Q: A lone tryptophan sits among the helices and loops of this site on tritrans,polycis-undecaprenyl-diphosphate synthase (geranylgeranyl-diphosphate specific), the target of a 65-residue minibinder.

The target sequence is: MKGKLESLVDKNNLPAHIVVIMDGNGRWAKQKGLDRISGHREGMKSVRAVVKGAGELGVNNLTLFAFSAQNWKRPKAEVDALMELLKHFLKKETDKLIENDIRLNAIGRLWELPKHVNEVLENTIRKTKHCKGLTLTLALSYGGREEIVDATKKMISQHNNMHKEINQTNFSKFLYTQDLPEPDLLIRTSGELRLSNFMLWQLAYTEIYVTKTLWPNFRKRHLIKAILNYQGRERRFGLTGDQIKKREVI

The starting binder is: MPNLEKELLPLLFLIVFLAFLPNIPKGPEAGEQYNEFLERFVKARKEGDYEAFDKYVEDFLSLGE

Folding the sequences together gives this model.
């Protein structure tokens, strides 16, 4: 157990909500001459490390970009099969989510999922709602532009008169994320500096942490480094001696 | 979360599988093991018996341990 970096974490200044864009599984597998499914297997260990690590550190909300709205363009049979797998494992693993005190949540155009898959997802969310540990949110059928359009339509349809104020606070109540704190830290792996249509509204003030680490290599120590960067502790080591001395006198 | 080391692995694997779906080519270029995974699932769905498939997934995930 390496507690050195972890001991630097300020438990009173944790990001309330971490969001993750996973990237690099294909590149990782290619670099090793392995079948791409091996990259997904190793990437599963990275999801496990981040879920477990976030929970152990006391982070309350973790969101994973798990299925974009653009993924519907793939062959229907393939997408339907994967959605049936989601249903199968949700049904099988619901009690284990509860045993681990994990509250499952989902955001996105969930009505675009097959009806029976969405029903199982809703049931799992409901059954885990009493859990008090980490809230794990899956972005499914999610697109940030789509979310803004959907929020706009919902606001118009519910606004029967013109005297209600339209502002950032009132608009945010129509987003899929209305019940979540705005993200404090975005982690994107594989060195890509872009948002990929993820949470376009919500990221306005989010600390963005881009790492060259490929997703299959991402572990608790990388999560801790991202949190330390968010807290400013890693940047403190990058300051010149004069800059540090100025802050200490003040 | 002490149980997370051995639990939820199929669900966590599927989350990754979904997230990286756009980067997978179709047909033989997807990879032999990838296509075998899908073929085994299709068979289980047709037959309504996931027991063999669940065992396959558990064995596959344990190879990475």

What kind of evidence is there on how they fit together?

A: All the structures and binding outcomes here come from computation, and none is measured.

Q: The first mutant has glycine in place of Leu38, a residue in the binder's second helix that only grazes the target's Glu78 and Leu82. How would you describe the impact on binding?

A: Strongly negative, most likely. The mutant cannot be placed reliably on the target. Such light contacts hardly explain the loss, but glycine may destabilize the helix or leave a gap in the binder's own packing.

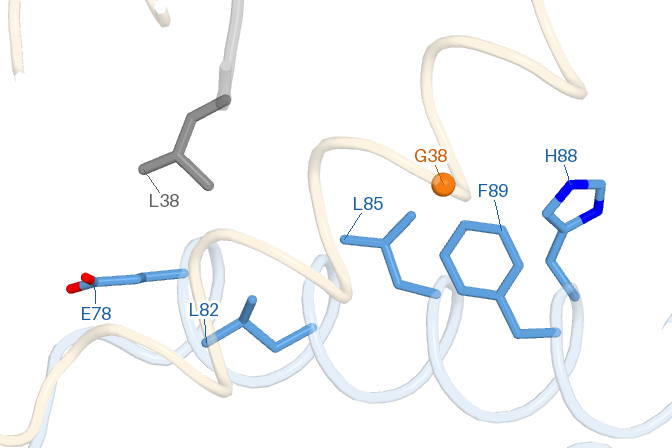
Glycine (orange) in place of Leu38 (gray), overlaid on the earlier pose, with target residues including Glu78 and Leu82 in blue. Throughout, dashed lines are the polar contacts of just the one model drawn; only those that persist from model to model count as bonds in the text.

Q: Phe60, in the binder's third helix, rests against the target's Ile37 and Arg41, with a backbone hydrogen bond to the latter. Does a mutant with asparagine in place of Phe60 bind more tightly than the starting design?

A: No, predicted binding is far weaker, and no dependable arrangement emerges. A small polar amide probably cannot cover the nonpolar surface that the ring does.

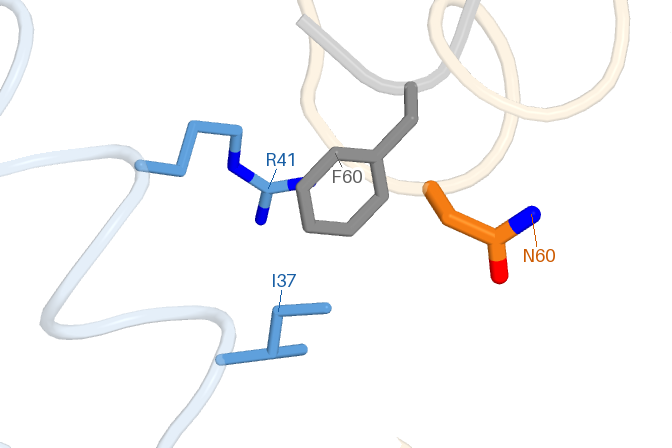
Asparagine in place of Phe60, overlaid on the earlier pose beside target Ile37 and Arg41.

Q: The binder's Glu7, in its opening loop, touches the target's Lys96, hydrogen-bonds to Asn100 and lies near Glu99. In deciding what to keep, should we expect worse binding with serine in place of Glu7?

A: No, it should bind better, and this becomes the best design so far. Serine keeps the Lys96 and Asn100 contacts without putting a negative charge beside Glu99. That relief plausibly outweighs a few losses elsewhere, including a salt bridge from binder Asp54 to target Lys92.

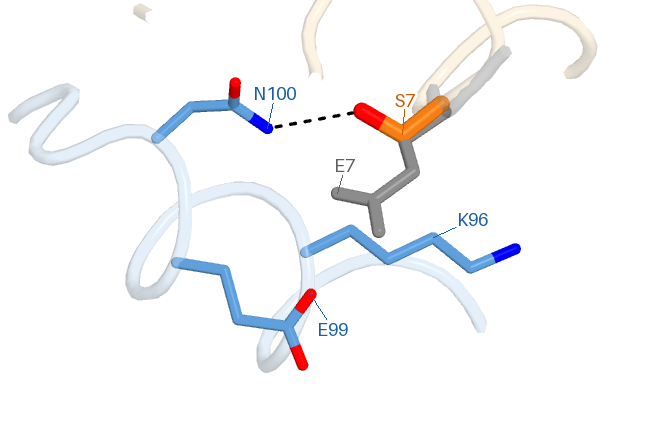
Serine in place of Glu7, with target Lys96, Glu99 and Asn100.

Q: The binder's loop residue Pro25 leans on the target's Arg36. True or false: with Ser7 retained, glutamine in place of Pro25 strengthens binding.

A: False; predicted binding gets much weaker, and the binder's position becomes uncertain. Proline restricts the backbone, so it may hold this loop in a shape that glutamine cannot maintain.

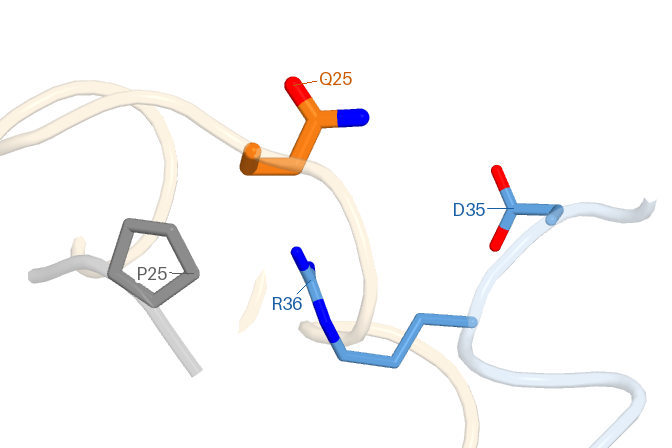
Glutamine in place of Pro25, overlaid on the earlier pose near target Asp35 and Arg36.

Q: Gln33, in the binder's second helix, lies against the target's Asp35 and Ile37. What is the impact of leucine in place of Gln33?

A: Negative, most likely. Leucine keeps Ile37 but loses Asp35, and contacts from binder Phe20 to target Gly24 and binder Lys26 to target Pro75 also go. A purely nonpolar side chain may be a poor neighbour for the aspartate.

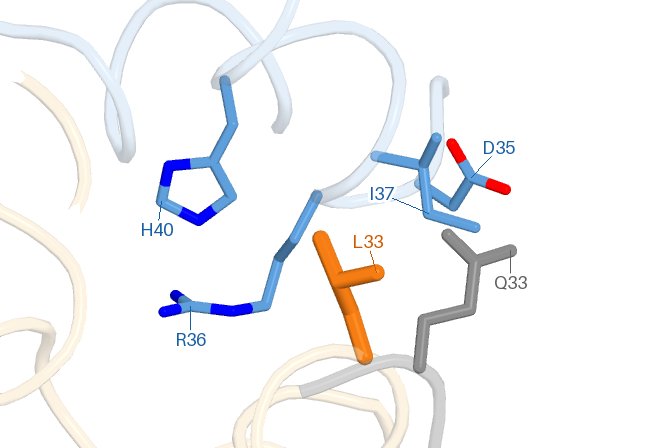
Leucine in place of Gln33, with target Asp35 and Ile37.

Q: Phe17, in the binder's first helix, contacts the target's Ile37 and Leu82. Does isoleucine in place of Phe17 give tighter binding than the best design so far?

A: Yes, it is predicted to bind far more tightly, so Ile17 is carried forward with Ser7. Isoleucine settles against the target's His40 instead. Binder Ile24 also reaches His40, and salt bridges link binder Arg45 and Asp54 to target Glu84 and Lys92, respectively, though binder Val16 loses target Val47. The smaller side chain may let the whole binder seat better.

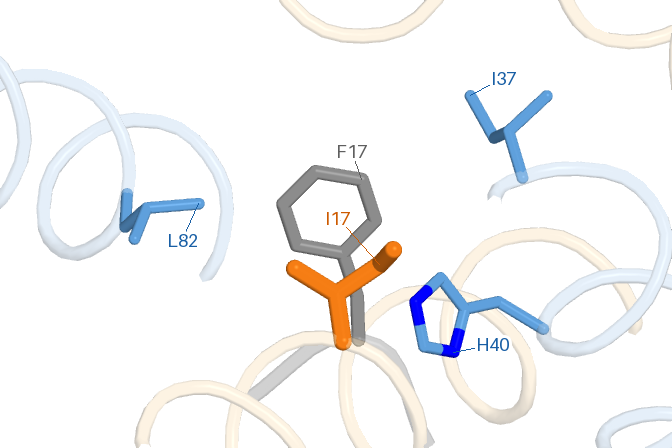
Isoleucine in place of Phe17, with target Ile37, His40 and Leu82.

Q: Leu14, in the same binder helix, nestles among the target's Leu85, Leu86 and Phe89. Should a mutant with lysine in place of Leu14 bind worse than the best design so far?

A: Yes, it should bind far worse, and it has no trustworthy placement. The likely cause is the cost of burying a charge among three hydrophobic side chains.

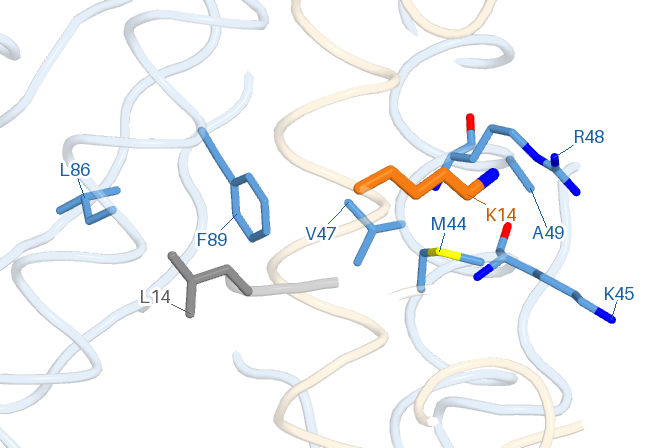
Lysine in place of Leu14, overlaid on the earlier pose with target Met44, Arg48, Leu86 and Phe89.

Q: Phe20, late in the binder's first helix, touches the site's tryptophan, Trp215, along with the target's Met22, Asp23, Asn25 and His40. True or false: aspartate in place of Phe20 strengthens binding.

A: True, predicted binding improves, and Asp20 joins Ser7 and Ile17 in the best design so far. Aspartate gives up most of the ring's contacts, including the tryptophan, but stays against His40, hydrogen-bonds to it and forms a salt bridge with target Arg36. Nearby, binder Ile24 takes over from Pro25 against Arg36. Pairing with these polar side chains seems to be worth more than the aromatic packing.

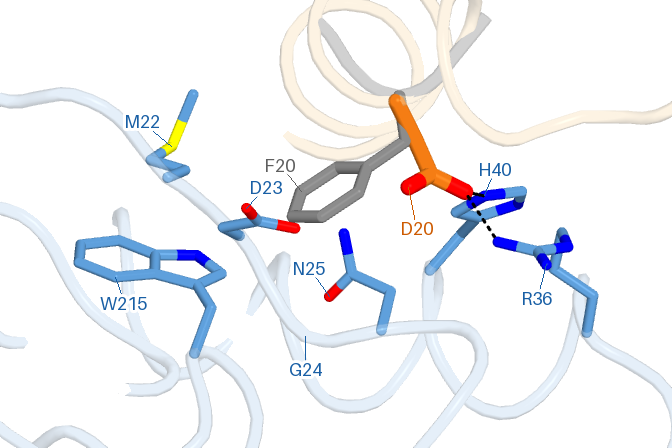
Aspartate in place of Phe20, with target Asp23, Arg36, His40 and Trp215.

Q: The binder's Gln33 still meets the target's Asp35 and Ile37. How would you describe the effect of glutamate in place of Gln33?

A: Negligible, most likely, so glutamine stays. Glutamate holds both contacts despite bringing a like charge near Asp35. Taken with the leucine mutant, this suggests that a polar side chain of this length matters more than its charge.

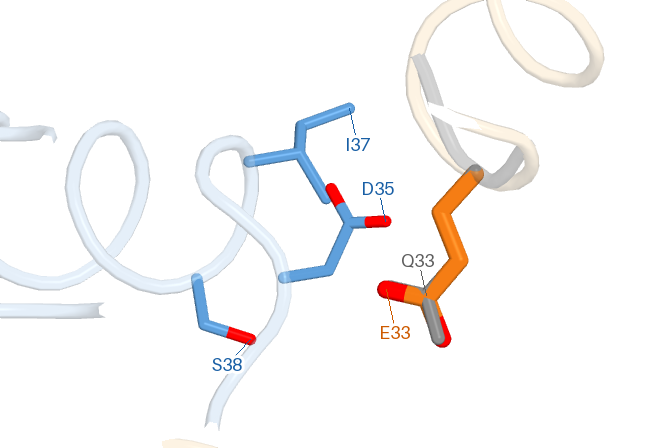
Glutamate in place of Gln33, with target Asp35, Ile37 and Ser38.

Q: Ile15, in the binder's first helix, reaches Leu138 on a target strand. Is binding tighter with valine in place of Ile15?

A: No, computed binding is essentially unchanged, and isoleucine is kept. Valine still reaches Leu138, so the extra carbon of isoleucine appears dispensable.

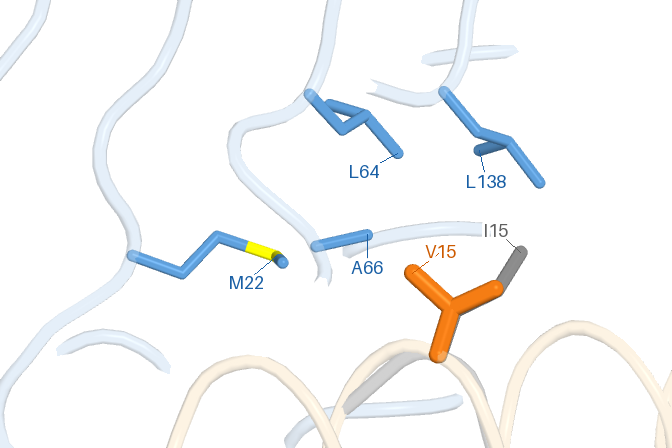
Valine in place of Ile15, with target Met22, Leu64, Ala66 and Leu138.

Q: Glu5, in the binder's opening loop, makes a backbone hydrogen bond to the target's Arg48 and a salt bridge with Lys52. For choosing what to keep, should aspartate in place of Glu5 make binding worse?

A: No, it should be about the same, and Glu5 remains. Aspartate preserves both interactions, presumably because the flexible lysine can meet a shorter acid.

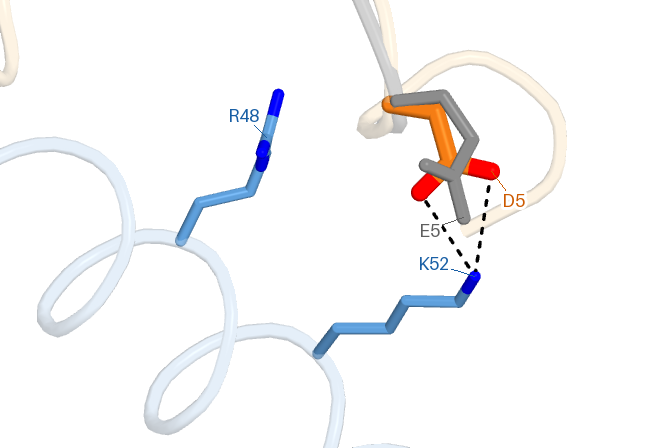
Aspartate in place of Glu5, with target Arg48 and Lys52.

Q: Leu63, near the end of the binder's third helix, just brushes the target's Arg41. True or false: lysine in place of Leu63 strengthens binding.

A: False; modelled binding is essentially unchanged, and the mutation is not carried forward. Lysine makes equally slight contact with Arg41, which suggests that this position adds little to the interface.

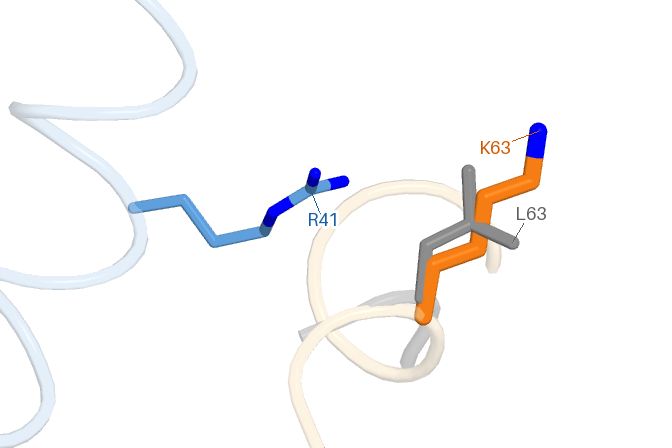
Lysine in place of Leu63, beside target Arg41.

Q: The binder's loop residue Asn3 has a backbone hydrogen bond to the target's Asn100. What impact does arginine in place of Asn3 have?

A: Next to none, most likely, so asparagine stays. Arginine loses the bond and only skims Asn100. That bond, so near the end of the chain, seems to contribute little.

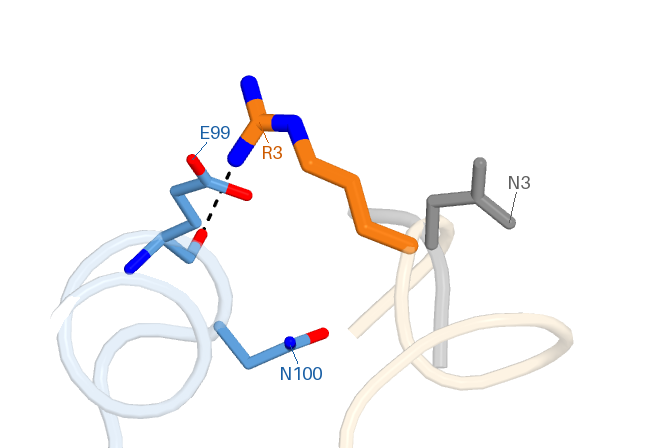
Arginine in place of Asn3, with target Glu99 and Asn100.

Q: Asp54, in the binder's third helix, hydrogen-bonds to the target's His88 and lies against Lys92 in a salt bridge. Does the mutant with proline in place of Asp54 bind more tightly?

A: No, binding is expected to be weaker. Proline touches target His88 and Phe89 but makes neither polar interaction. Contacts shift elsewhere too, with binder Leu14 losing Phe89. The missing polar pairings are a likely cause, and proline may also strain the helix.

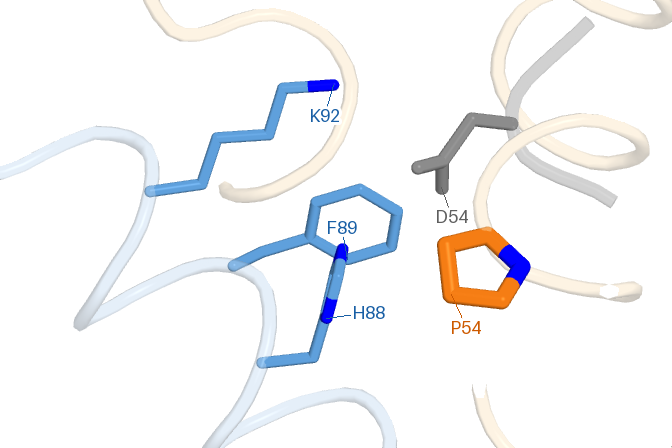
Proline in place of Asp54, with target His88, Phe89 and Lys92.

Q: Back at the binder's Ile15, which touches the target's Leu138, should we expect worse binding with phenylalanine in place of Ile15?

A: Yes, it is predicted to be far worse than the best design so far, with no convincing bound arrangement. Since valine is tolerated, the space beside the target's strands probably fits a compact side chain but not a large ring.

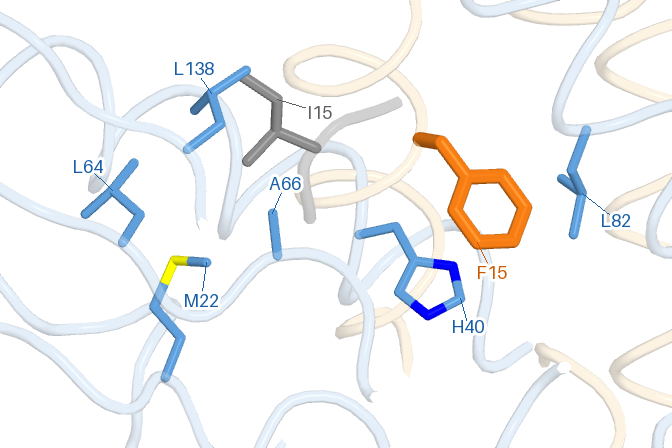
Phenylalanine in place of Ile15, overlaid on the earlier pose with target Met22, Leu64, Ala66 and Leu138.

Q: Lys26, in the loop after the binder's first helix, rests on the target's Pro75. True or false: isoleucine in place of Lys26 strengthens binding.

A: False; predicted binding stays about level, so lysine is retained. Isoleucine also rests on Pro75, a contact that apparently needs no charge. A new salt bridge between binder Glu65 and target Arg48 brings no evident benefit.

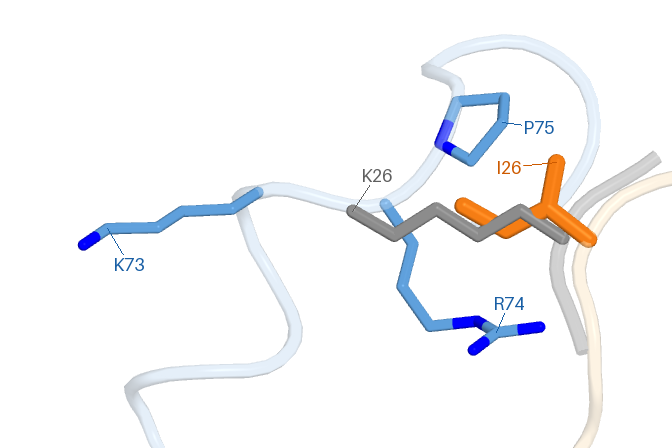
Isoleucine in place of Lys26, with target Lys73, Arg74 and Pro75.

Q: Met1, at the binder's tip, contacts the target's Val51, Ile102 and Leu134. How would you describe the impact of leucine in place of Met1?

A: Negligible, most likely, and methionine stays. Leucine keeps Val51 and trades the other two for target Lys52 and Asn100. The two placements seem to serve about equally well.

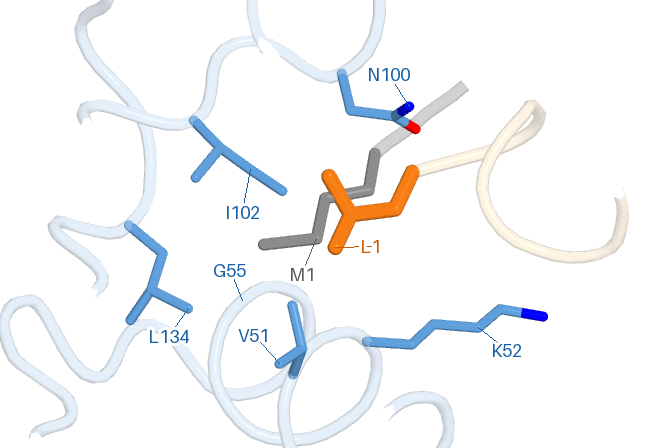
Leucine in place of Met1, with target Val51, Lys52, Asn100, Ile102 and Leu134.

Q: The binder's Asp54 still pairs with the target's His88 and Lys92. Does arginine in place of Asp54 give tighter binding?

A: No, computed binding is weaker. Arginine finds no stable partner on the target, and binder Val57 loses target Phe89. Repulsion from Lys92 may contribute, but proline and arginine both forfeit the aspartate's hydrogen bond and salt bridge, which suggests a shared cause.

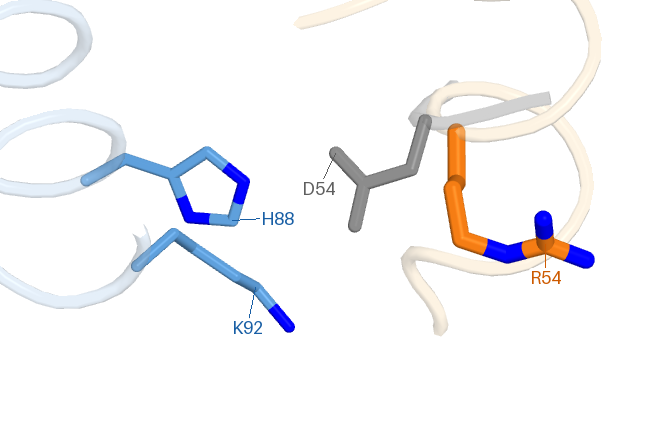
Arginine in place of Asp54, with target His88 and Lys92.

Q: Which design comes out best overall?

A: The one with serine in place of Glu7, isoleucine in place of Phe17 and aspartate in place of Phe20. It is predicted to bind far better than the starting design, and its interface is modelled with confidence.

Its sequence is: MPNLEKSLLPLLFLIVILADLPNIPKGPEAGEQYNEFLERFVKARKEGDYEAFDKYVEDFLSLGE

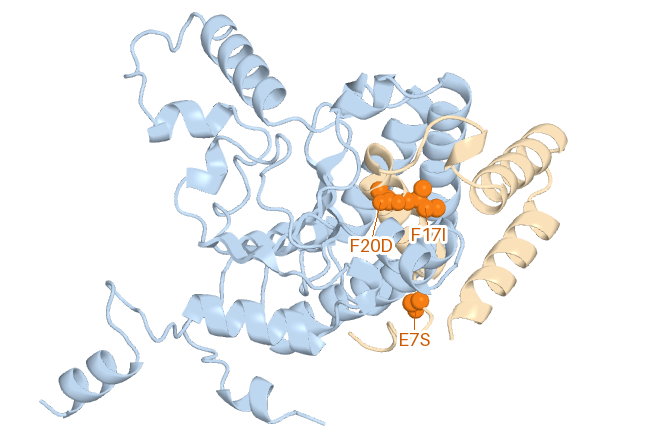
The whole final complex, with the target pale blue, the binder pale orange and binder Ser7, Ile17 and Asp20 as orange spheres.

Q: What does this target want from a binder?

A: The predictions favor a largely hydrophobic first helix as the core of the interface. Binder Leu14 sits against the target's Leu85, Leu86 and Phe89, isoleucine or valine at position 15 reaches target Leu138, and isoleucine at 17 meets target His40. From the third helix, binder Phe60 covers target Ile37 and Arg41.

Around that core, they favor polar residues matched to their neighbours. That means aspartate at binder position 20 for the target's Arg36 and His40, aspartate at 54 for its His88 and Lys92, neutral serine at 7 near its Glu99, and glutamine or glutamate at 33 beside its Asp35. Binder positions 1, 3, 5, 26 and 63 each tolerate the one alternative tried.

The changes to avoid in the binder, on these predictions, are a positive charge at 14, bulky rings at 15 or 17, a small polar residue at 60, leucine at 33, and proline or arginine at 54. They also favor keeping its Pro25 and Leu38, which touch the target only lightly but may hold the binder in shape.